# Nanobody variants against a cyanobacterial transposase

The target is a transposase from Cyanophyceae.

Target sequence: MSEATLSISITELIPMLTAIAERNWEKFKEVEKQFVTKHGVEAWEEFFAFRLKPALDKDSDRWLLIQWCSQGIKSIKTVA

Starting nanobody, numbered sequentially like the target: EVQLVESGGGLVQPGGSLRLSCAASGFTFSLFYMSWVRQAPGKGLEWVATVNLDGSTTVYVDSVKGRFTISRDNAKKSLYLQMNSLRAEDTAVYYCARLGRPGKIEEYRGQGTLVTVSS

Co-folded model of the target and the binder:
């Protein structure tokens, strides 16, 4: 892992963990939006799976899942 | 392209069991939360269950807790719903759904599989 890649991961992880610890869904969405704008969707998907998710305790993981699925339910559409 | 194909539905008596499957393709399955949703005849969509990326955390709507189990197999790119102690009110078309990212509305579901619970 390059030093630049490690630095980006640390810099982005703290604000996301902070938003989750505060149980602040709107702050989490804003930080995710900023990450995607800066690094792209594919980088976010990998960062979430390999950096953020493993850093969550059980209660935070469950809280995040509930917030996430509440958004999906309201907006589900058929994929052709 | 994203594809989700549900299977395993059918006609079953109350108290019976069914196992639904969903085969996913066209995306990296292990990077997404996955859900089951259902639509009873003449009703809107109802969320049933969601599983996190590695299957370690699951959540359910209250009406199915203790009876249904959501699971995933990331190696097989498959999502499952084990349904036990089925009731007439579980009659619905069941859809496999990929949840979009926070801050972006990107939702995918398949064509669905019909579950009918009747005497």
């Amino acid at each position: 892992m390059s030093e630049a890649t490690l630095s980006i991961s640390i810099t982005e992880l703290i604000p996301m963990l902070t938003a989750i610890a505060e149980r602040n869904w709107e702050k989490f969405k804003e930080v995710e939006k900023q990450f995607v704008t800066k690094h792209g969707v594919e980088a976010w998907e990998e960062f979430f799976a390999f950096r953020l998710k493993p850093a969550l305790d059980k209660d935070s993981d469950r809280w995040l899942l509930i917030q996430w699925c509440s958004q999906g339910i309201k907006s589900i559409k058929t994929v052709a | 392209e994203v594809q989700l194909v549900e299977s395993g539905g059918g006609l079953v008596q109350p108290g019976g069991s069914l196992r639904l499957s969903c085969a996913a393709s066209g995306f990296t399955f292990s990077l997404f939360y996955m859900s089951w949703v259902r639509q009873a005849p003449g009703k809107g969509l109802e969320w049933v269950a969601t599983v996190n990326l590695d299957g370690s955390t699951t959540v359910y709507v209250d009406s199915v807790k203790g009876r249904f189990t959501i699971s995933r197999d990331n190696a097989k790119k498959s999502l499952y719903l084990q349904m036990n102690s089925l009731r007439a009110e579980d009659t619905a078309v069941y859809y496999c759904a990929r949840l979009g990212r926070p801050g972006k509305i990107e939702e995918y579901r398949g064509q669905g599989t019909l579950v009918t619970v009747s005497s």

All structures here, and all verdicts on whether a swap strengthens or weakens binding, are computed rather than measured.

1. Does binding survive R101D intact? No, it is predicted to weaken, so the starting design remains the baseline. The binder's R101, in CDR3, forms a salt bridge with target E32 and lies against V36, V41 and W44. The variant cannot be placed reliably on the target, plausibly because aspartate is short and carries the same charge as E32.

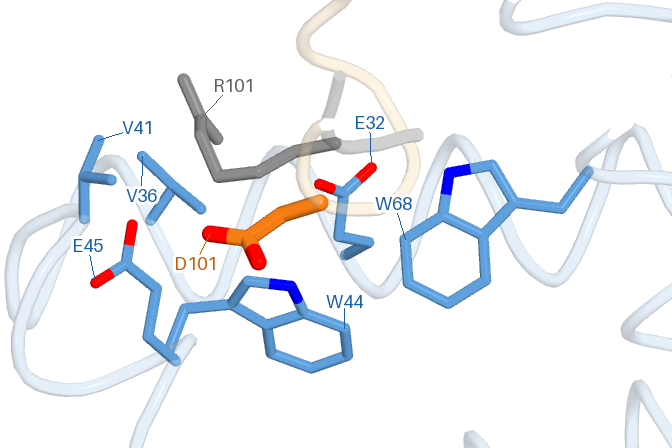
R101D, with the old side chain in gray, the new one in orange, and target residues including E32, V36, V41 and W44 in blue. Throughout, dashed lines are the polar contacts of just the one model drawn; some don't hold up in repeat predictions, and the text doesn't count them.

2. How does F32Y alter the way the binder recognises the target? Predicted recognition worsens. F32 in CDR1 rests against target E45, while the tyrosine version finds no convincing binding position. The added hydroxyl may be hard to accommodate, but the contacts do not show why.

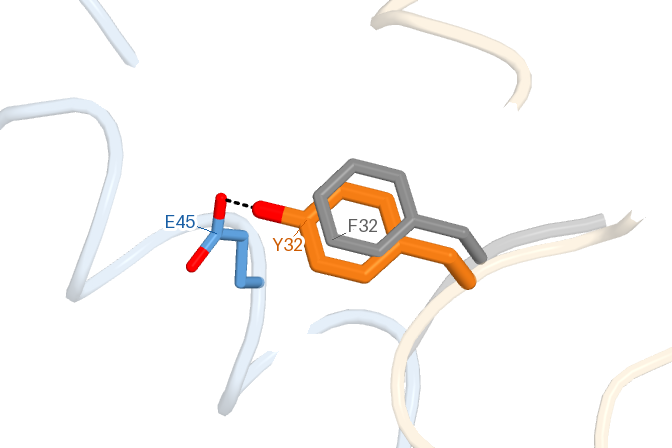
F32Y beside target E45.

3. How do F32N/P102M affect the favourability of binding? It goes down in the prediction. The swaps replace the ring that meets target E45 and a CDR3 proline nestled among target W25, F28, E32 and W68. No dependable complex emerges, and either swap could be responsible.

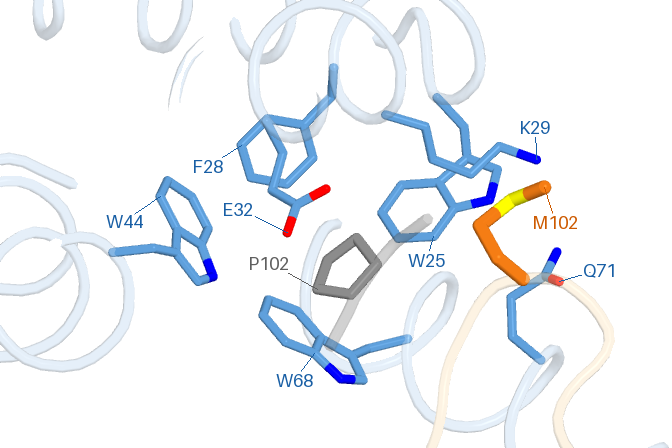
P102M, laid onto the earlier design's pose, with target W25, F28, E32 and W68.

4. Is the L53I/R101Q version a better binder than the baseline? No, it is expected to be poorer. L53 in CDR2 touches target F48 and A49, and isoleucine branches differently. Glutamine at binder position 101 lacks the charge for a salt bridge to target E32. That loss would echo round 1, but the variant's placement is uncertain and neither swap is tested alone.

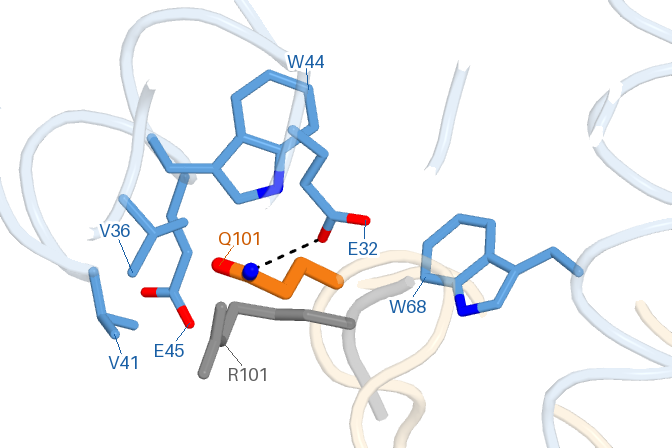
R101Q with target E32, V36, V41 and W44.

5. Does binding come through G100L/R101I intact? No, modelled binding weakens. In the baseline's CDR3, G100 makes a backbone hydrogen bond to target W68, and R101 pairs with target E32. The variant has no trustworthy pose. Losing glycine's flexibility, arginine's charge or both may be the cause.

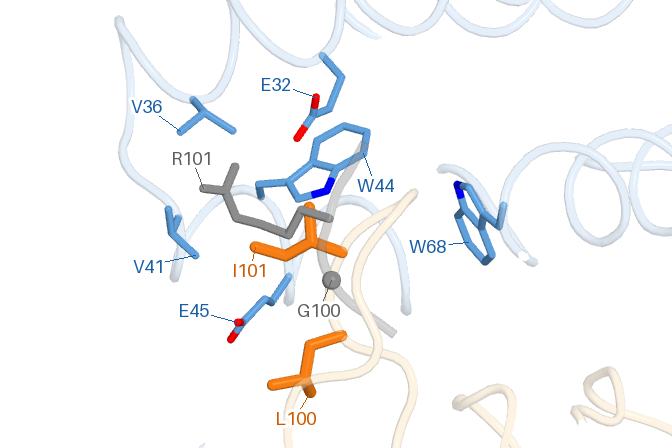
G100L/R101I with target E32, V41, W44 and W68.

6. What does I105P do to recognition of the target? Predicted recognition improves, and I105P joins the baseline. Isoleucine and proline both lean on target S75, so the contacts do not explain the gain. Proline restricts the backbone and might help hold CDR3 in a suitable shape.

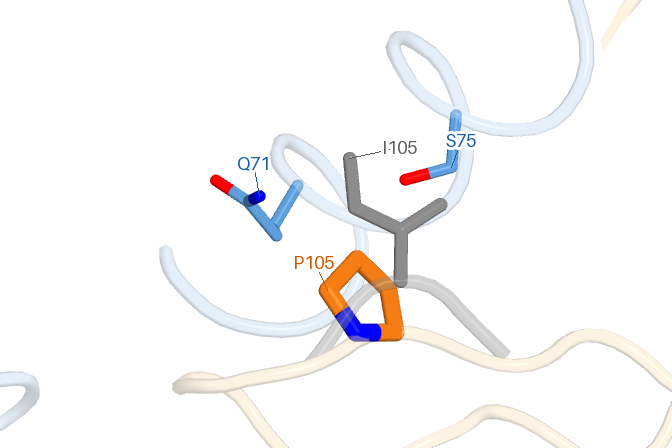
I105P beside target Q71 and S75.

7. How is the favourability of binding affected by L31K/F32N? It is computed to fall sharply. In the baseline, these CDR1 residues cover target F50 and E45 respectively, whereas the variant cannot be docked with confidence. Trading neighbouring hydrophobic side chains for a charged and a polar one probably undermines that packing.

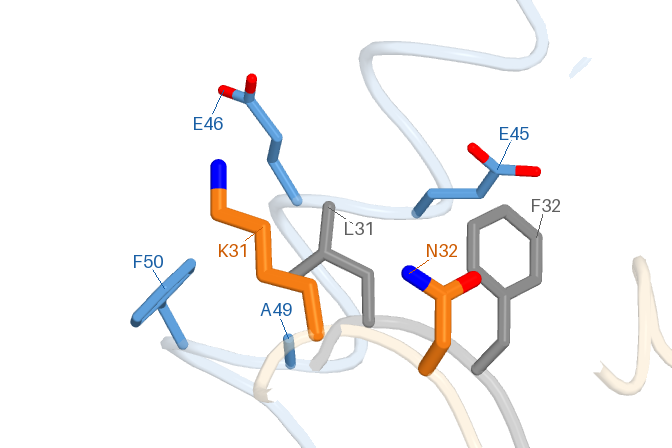
L31K/F32N with target E45, E46, A49 and F50.

8. Does L53K/R101F make a better binder than the baseline? No, it is predicted to make a far poorer one, with no reliable pose. The binder's L53 sits against target F48, A49 and K53, where another lysine could be repelled. Phenylalanine at binder position 101 offers bulk but cannot form the salt bridge to target E32. Both swaps may contribute.

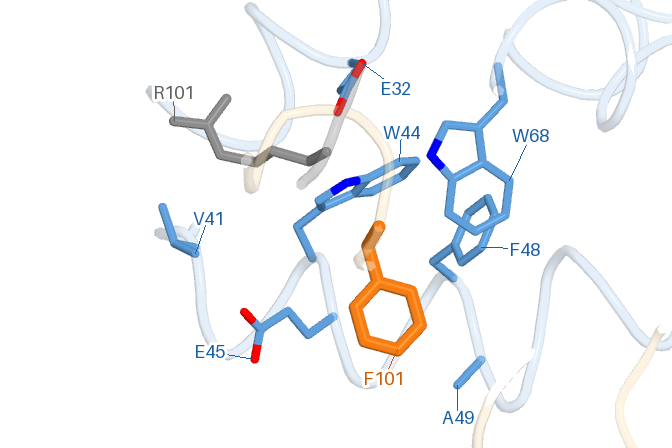
R101F with target E32, V41, W44, F48 and W68.

9. Does binding survive V59P intact? No, it is expected to weaken. Valine and proline at this CDR2 position both contact target L65 and I66, leaving the drop unexplained by contacts. Proline lacks a backbone NH and may disturb the binder's local structure.

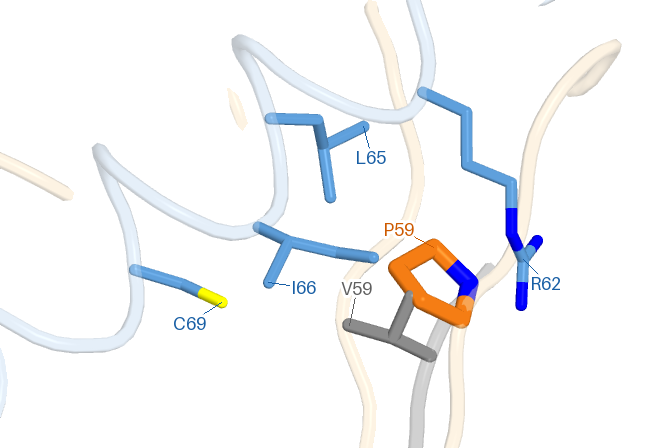
V59P with target R62, L65, I66 and C69.

10. How does P102A/G103S change the way the binder recognises the target? Modelled recognition improves, and both CDR3 swaps are carried forward. A102 keeps proline's packing against target W25, F28 and W68, gives up its packing against K29 and E32, and gains backbone hydrogen bonds to E32 and Q71. S103 retains glycine's backbone bond to target E32, adds a side-chain hydrogen bond to it, and reaches K29 and K33. The richer hydrogen bonding probably helps, though the credit belongs to the pair.

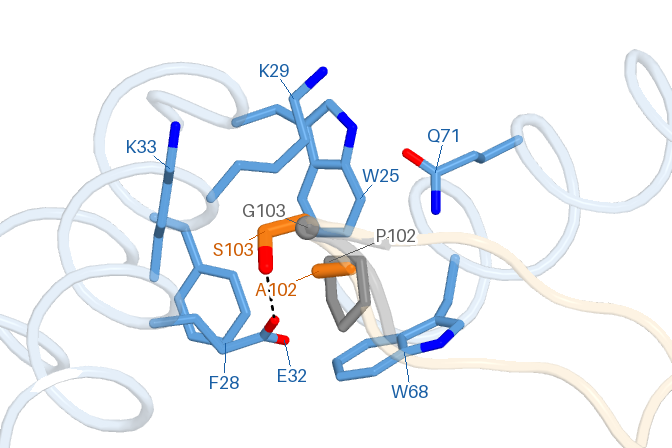
P102A/G103S with target W25, F28, K29, E32, K33, W68 and Q71.

11. What happens to the favourability of binding with L31D/D54G? It drops steeply in the prediction, and the variant's position on the target is unresolved. The binder's L31 lies against target E45 and F50, an unpromising setting for a negative charge. D54 in CDR2 forms a salt bridge with target K53, which glycine cannot supply. Either change could be costly.

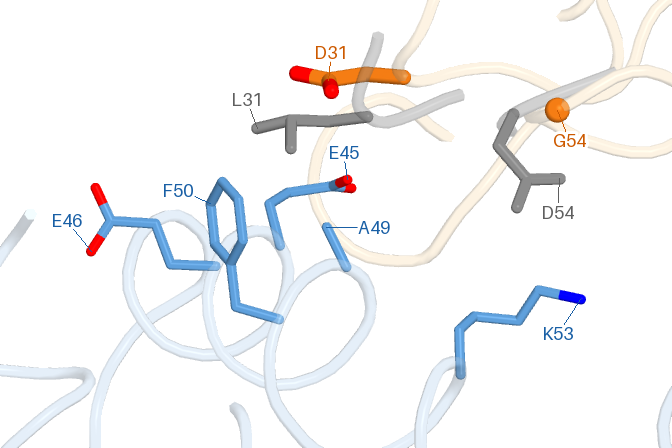
L31D/D54G with target E45, E46, F50 and K53.

12. Is the G100L version a better binder than the baseline? No, it is computed to be much poorer. Glycine's backbone hydrogen bond to target W68 disappears, and leucine only grazes target V41, W44, E45 and W68. Some contacts appear elsewhere, but binder L31, L99 and R101 lose their packing against target E45, C69 and E32 respectively. A bulky side chain here seems to shift how the binder sits.

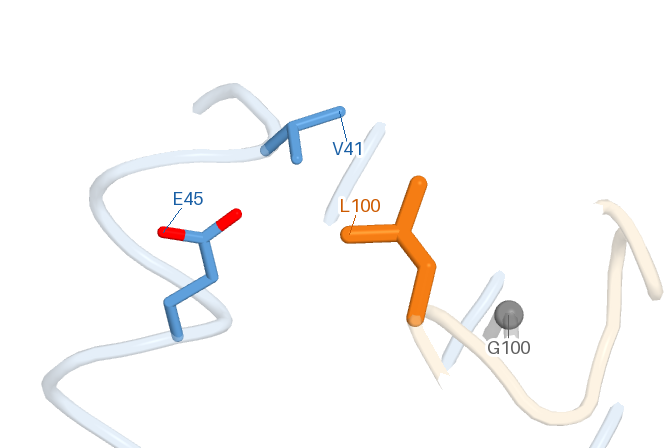
G100L beside target V41 and E45.

13. Does binding stay intact with Y33F/L99V? No, predicted binding weakens. In CDR1, F33 meets target F48, L65 and W68 just as tyrosine does. In CDR3, the shorter V99 keeps target W68 but no longer reaches C69. Binder S56 gains a hydrogen bond to target K53, while binder A102 loses its backbone bond to target Q71. Reduced reach at position 99 is a plausible cause, although the missing hydroxyl at 33 may also matter.

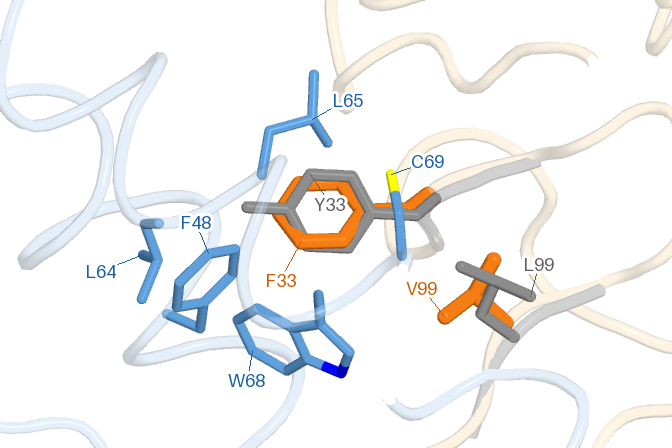
Y33F/L99V with target F48, L65, W68 and C69.

14. How does A102L alter recognition of the target? It worsens greatly in the model. Leucine still touches target W25 and now lies against K29, E32 and Q71, but it loses alanine's packing with F28 and W68 and the backbone bond to Q71. Next door, binder R101 loses its salt bridge to target E32. The site appears to suit compact residues such as alanine and proline, which also fits the methionine variant in round 3.

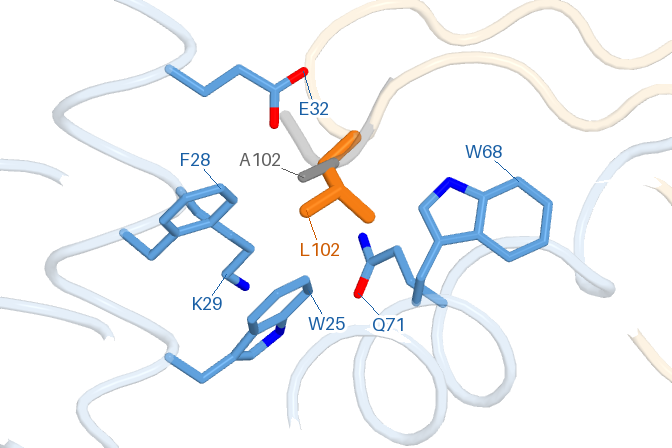
A102L with target W25, F28, K29, E32, W68 and Q71.

15. How is the favourability of binding affected by S103W/P105H? It is predicted to go down a long way. W103 spreads over target K29, E32, K33 and V36 but lacks serine's hydrogen bonds to E32. H105 touches target Q71, as proline does in this baseline. Binder R101 also loses its salt bridge to target E32 and its packing against E32 and W44. Tryptophan may crowd the loop, or removing proline may loosen it.

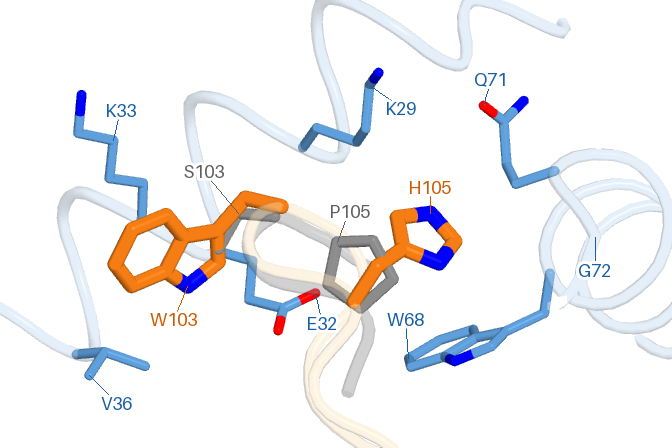
S103W/P105H with target K29, E32, K33, V36 and Q71.

16. Is the L31Y version a better binder than the baseline? Yes, it is predicted to be better, and the swap is kept. Tyrosine preserves leucine's contacts with target E45 and F50 and extends to E46 and A49. Its broad ring probably covers this helical surface more fully, without the negative charge that aspartate brings.

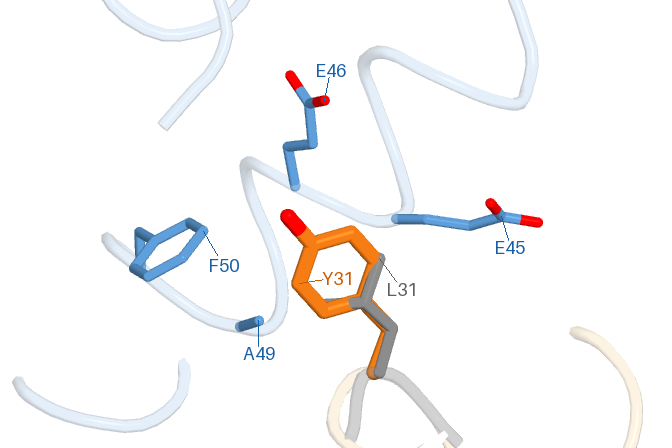
L31Y with target E45, E46, A49 and F50.

The best design overall carries L31Y/P102A/G103S/P105 at the changed positions, the last from I105P. It has a confidently modelled interface and is predicted to bind far better than the starting nanobody.

Final sequence: EVQLVESGGGLVQPGGSLRLSCAASGFTFSYFYMSWVRQAPGKGLEWVATVNLDGSTTVYVDSVKGRFTISRDNAKKSLYLQMNSLRAEDTAVYYCARLGRASKPEEYRGQGTLVTVSS

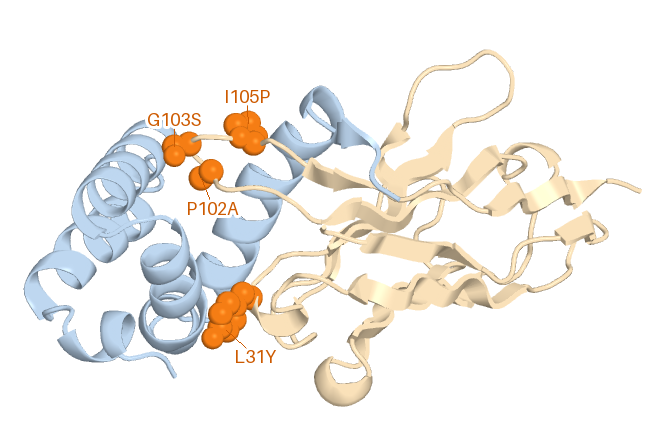
The final complex, with the target in pale blue, the binder in pale orange and the side chains that differ from the start as orange spheres.

So what does this target want from a binder? The predictions favour a CDR3 fitted closely around target E32 and W68. On the binder, that means leucine at 99 to reach target C69, glycine at 100, and a long, positive arginine at 101 for the salt bridge. Small residues capable of hydrogen bonding follow, with alanine at 102 using its backbone and serine at 103 adding a hydroxyl. Proline is preferred at 105.

In CDR1 and CDR2, the predictions favour aromatic rings at binder positions 31 to 33, leucine at 53 against target F48 and A49, an acid at 54 facing target K53, and valine at 59 against target L65 and I66. Several of these preferences rest only on paired swaps. The final model also has binder N52 and T57 hydrogen bonding to target D61, and binder E107 and R109 pairing backbones with the target between S75 and V79, though no round tests those positions.

The changes to avoid, by the same predictions, are bulk at binder positions 100, 102 or 103, loss of the positive charge at 101, charged residues at 31 or 53, replacement of F32, and proline at 59.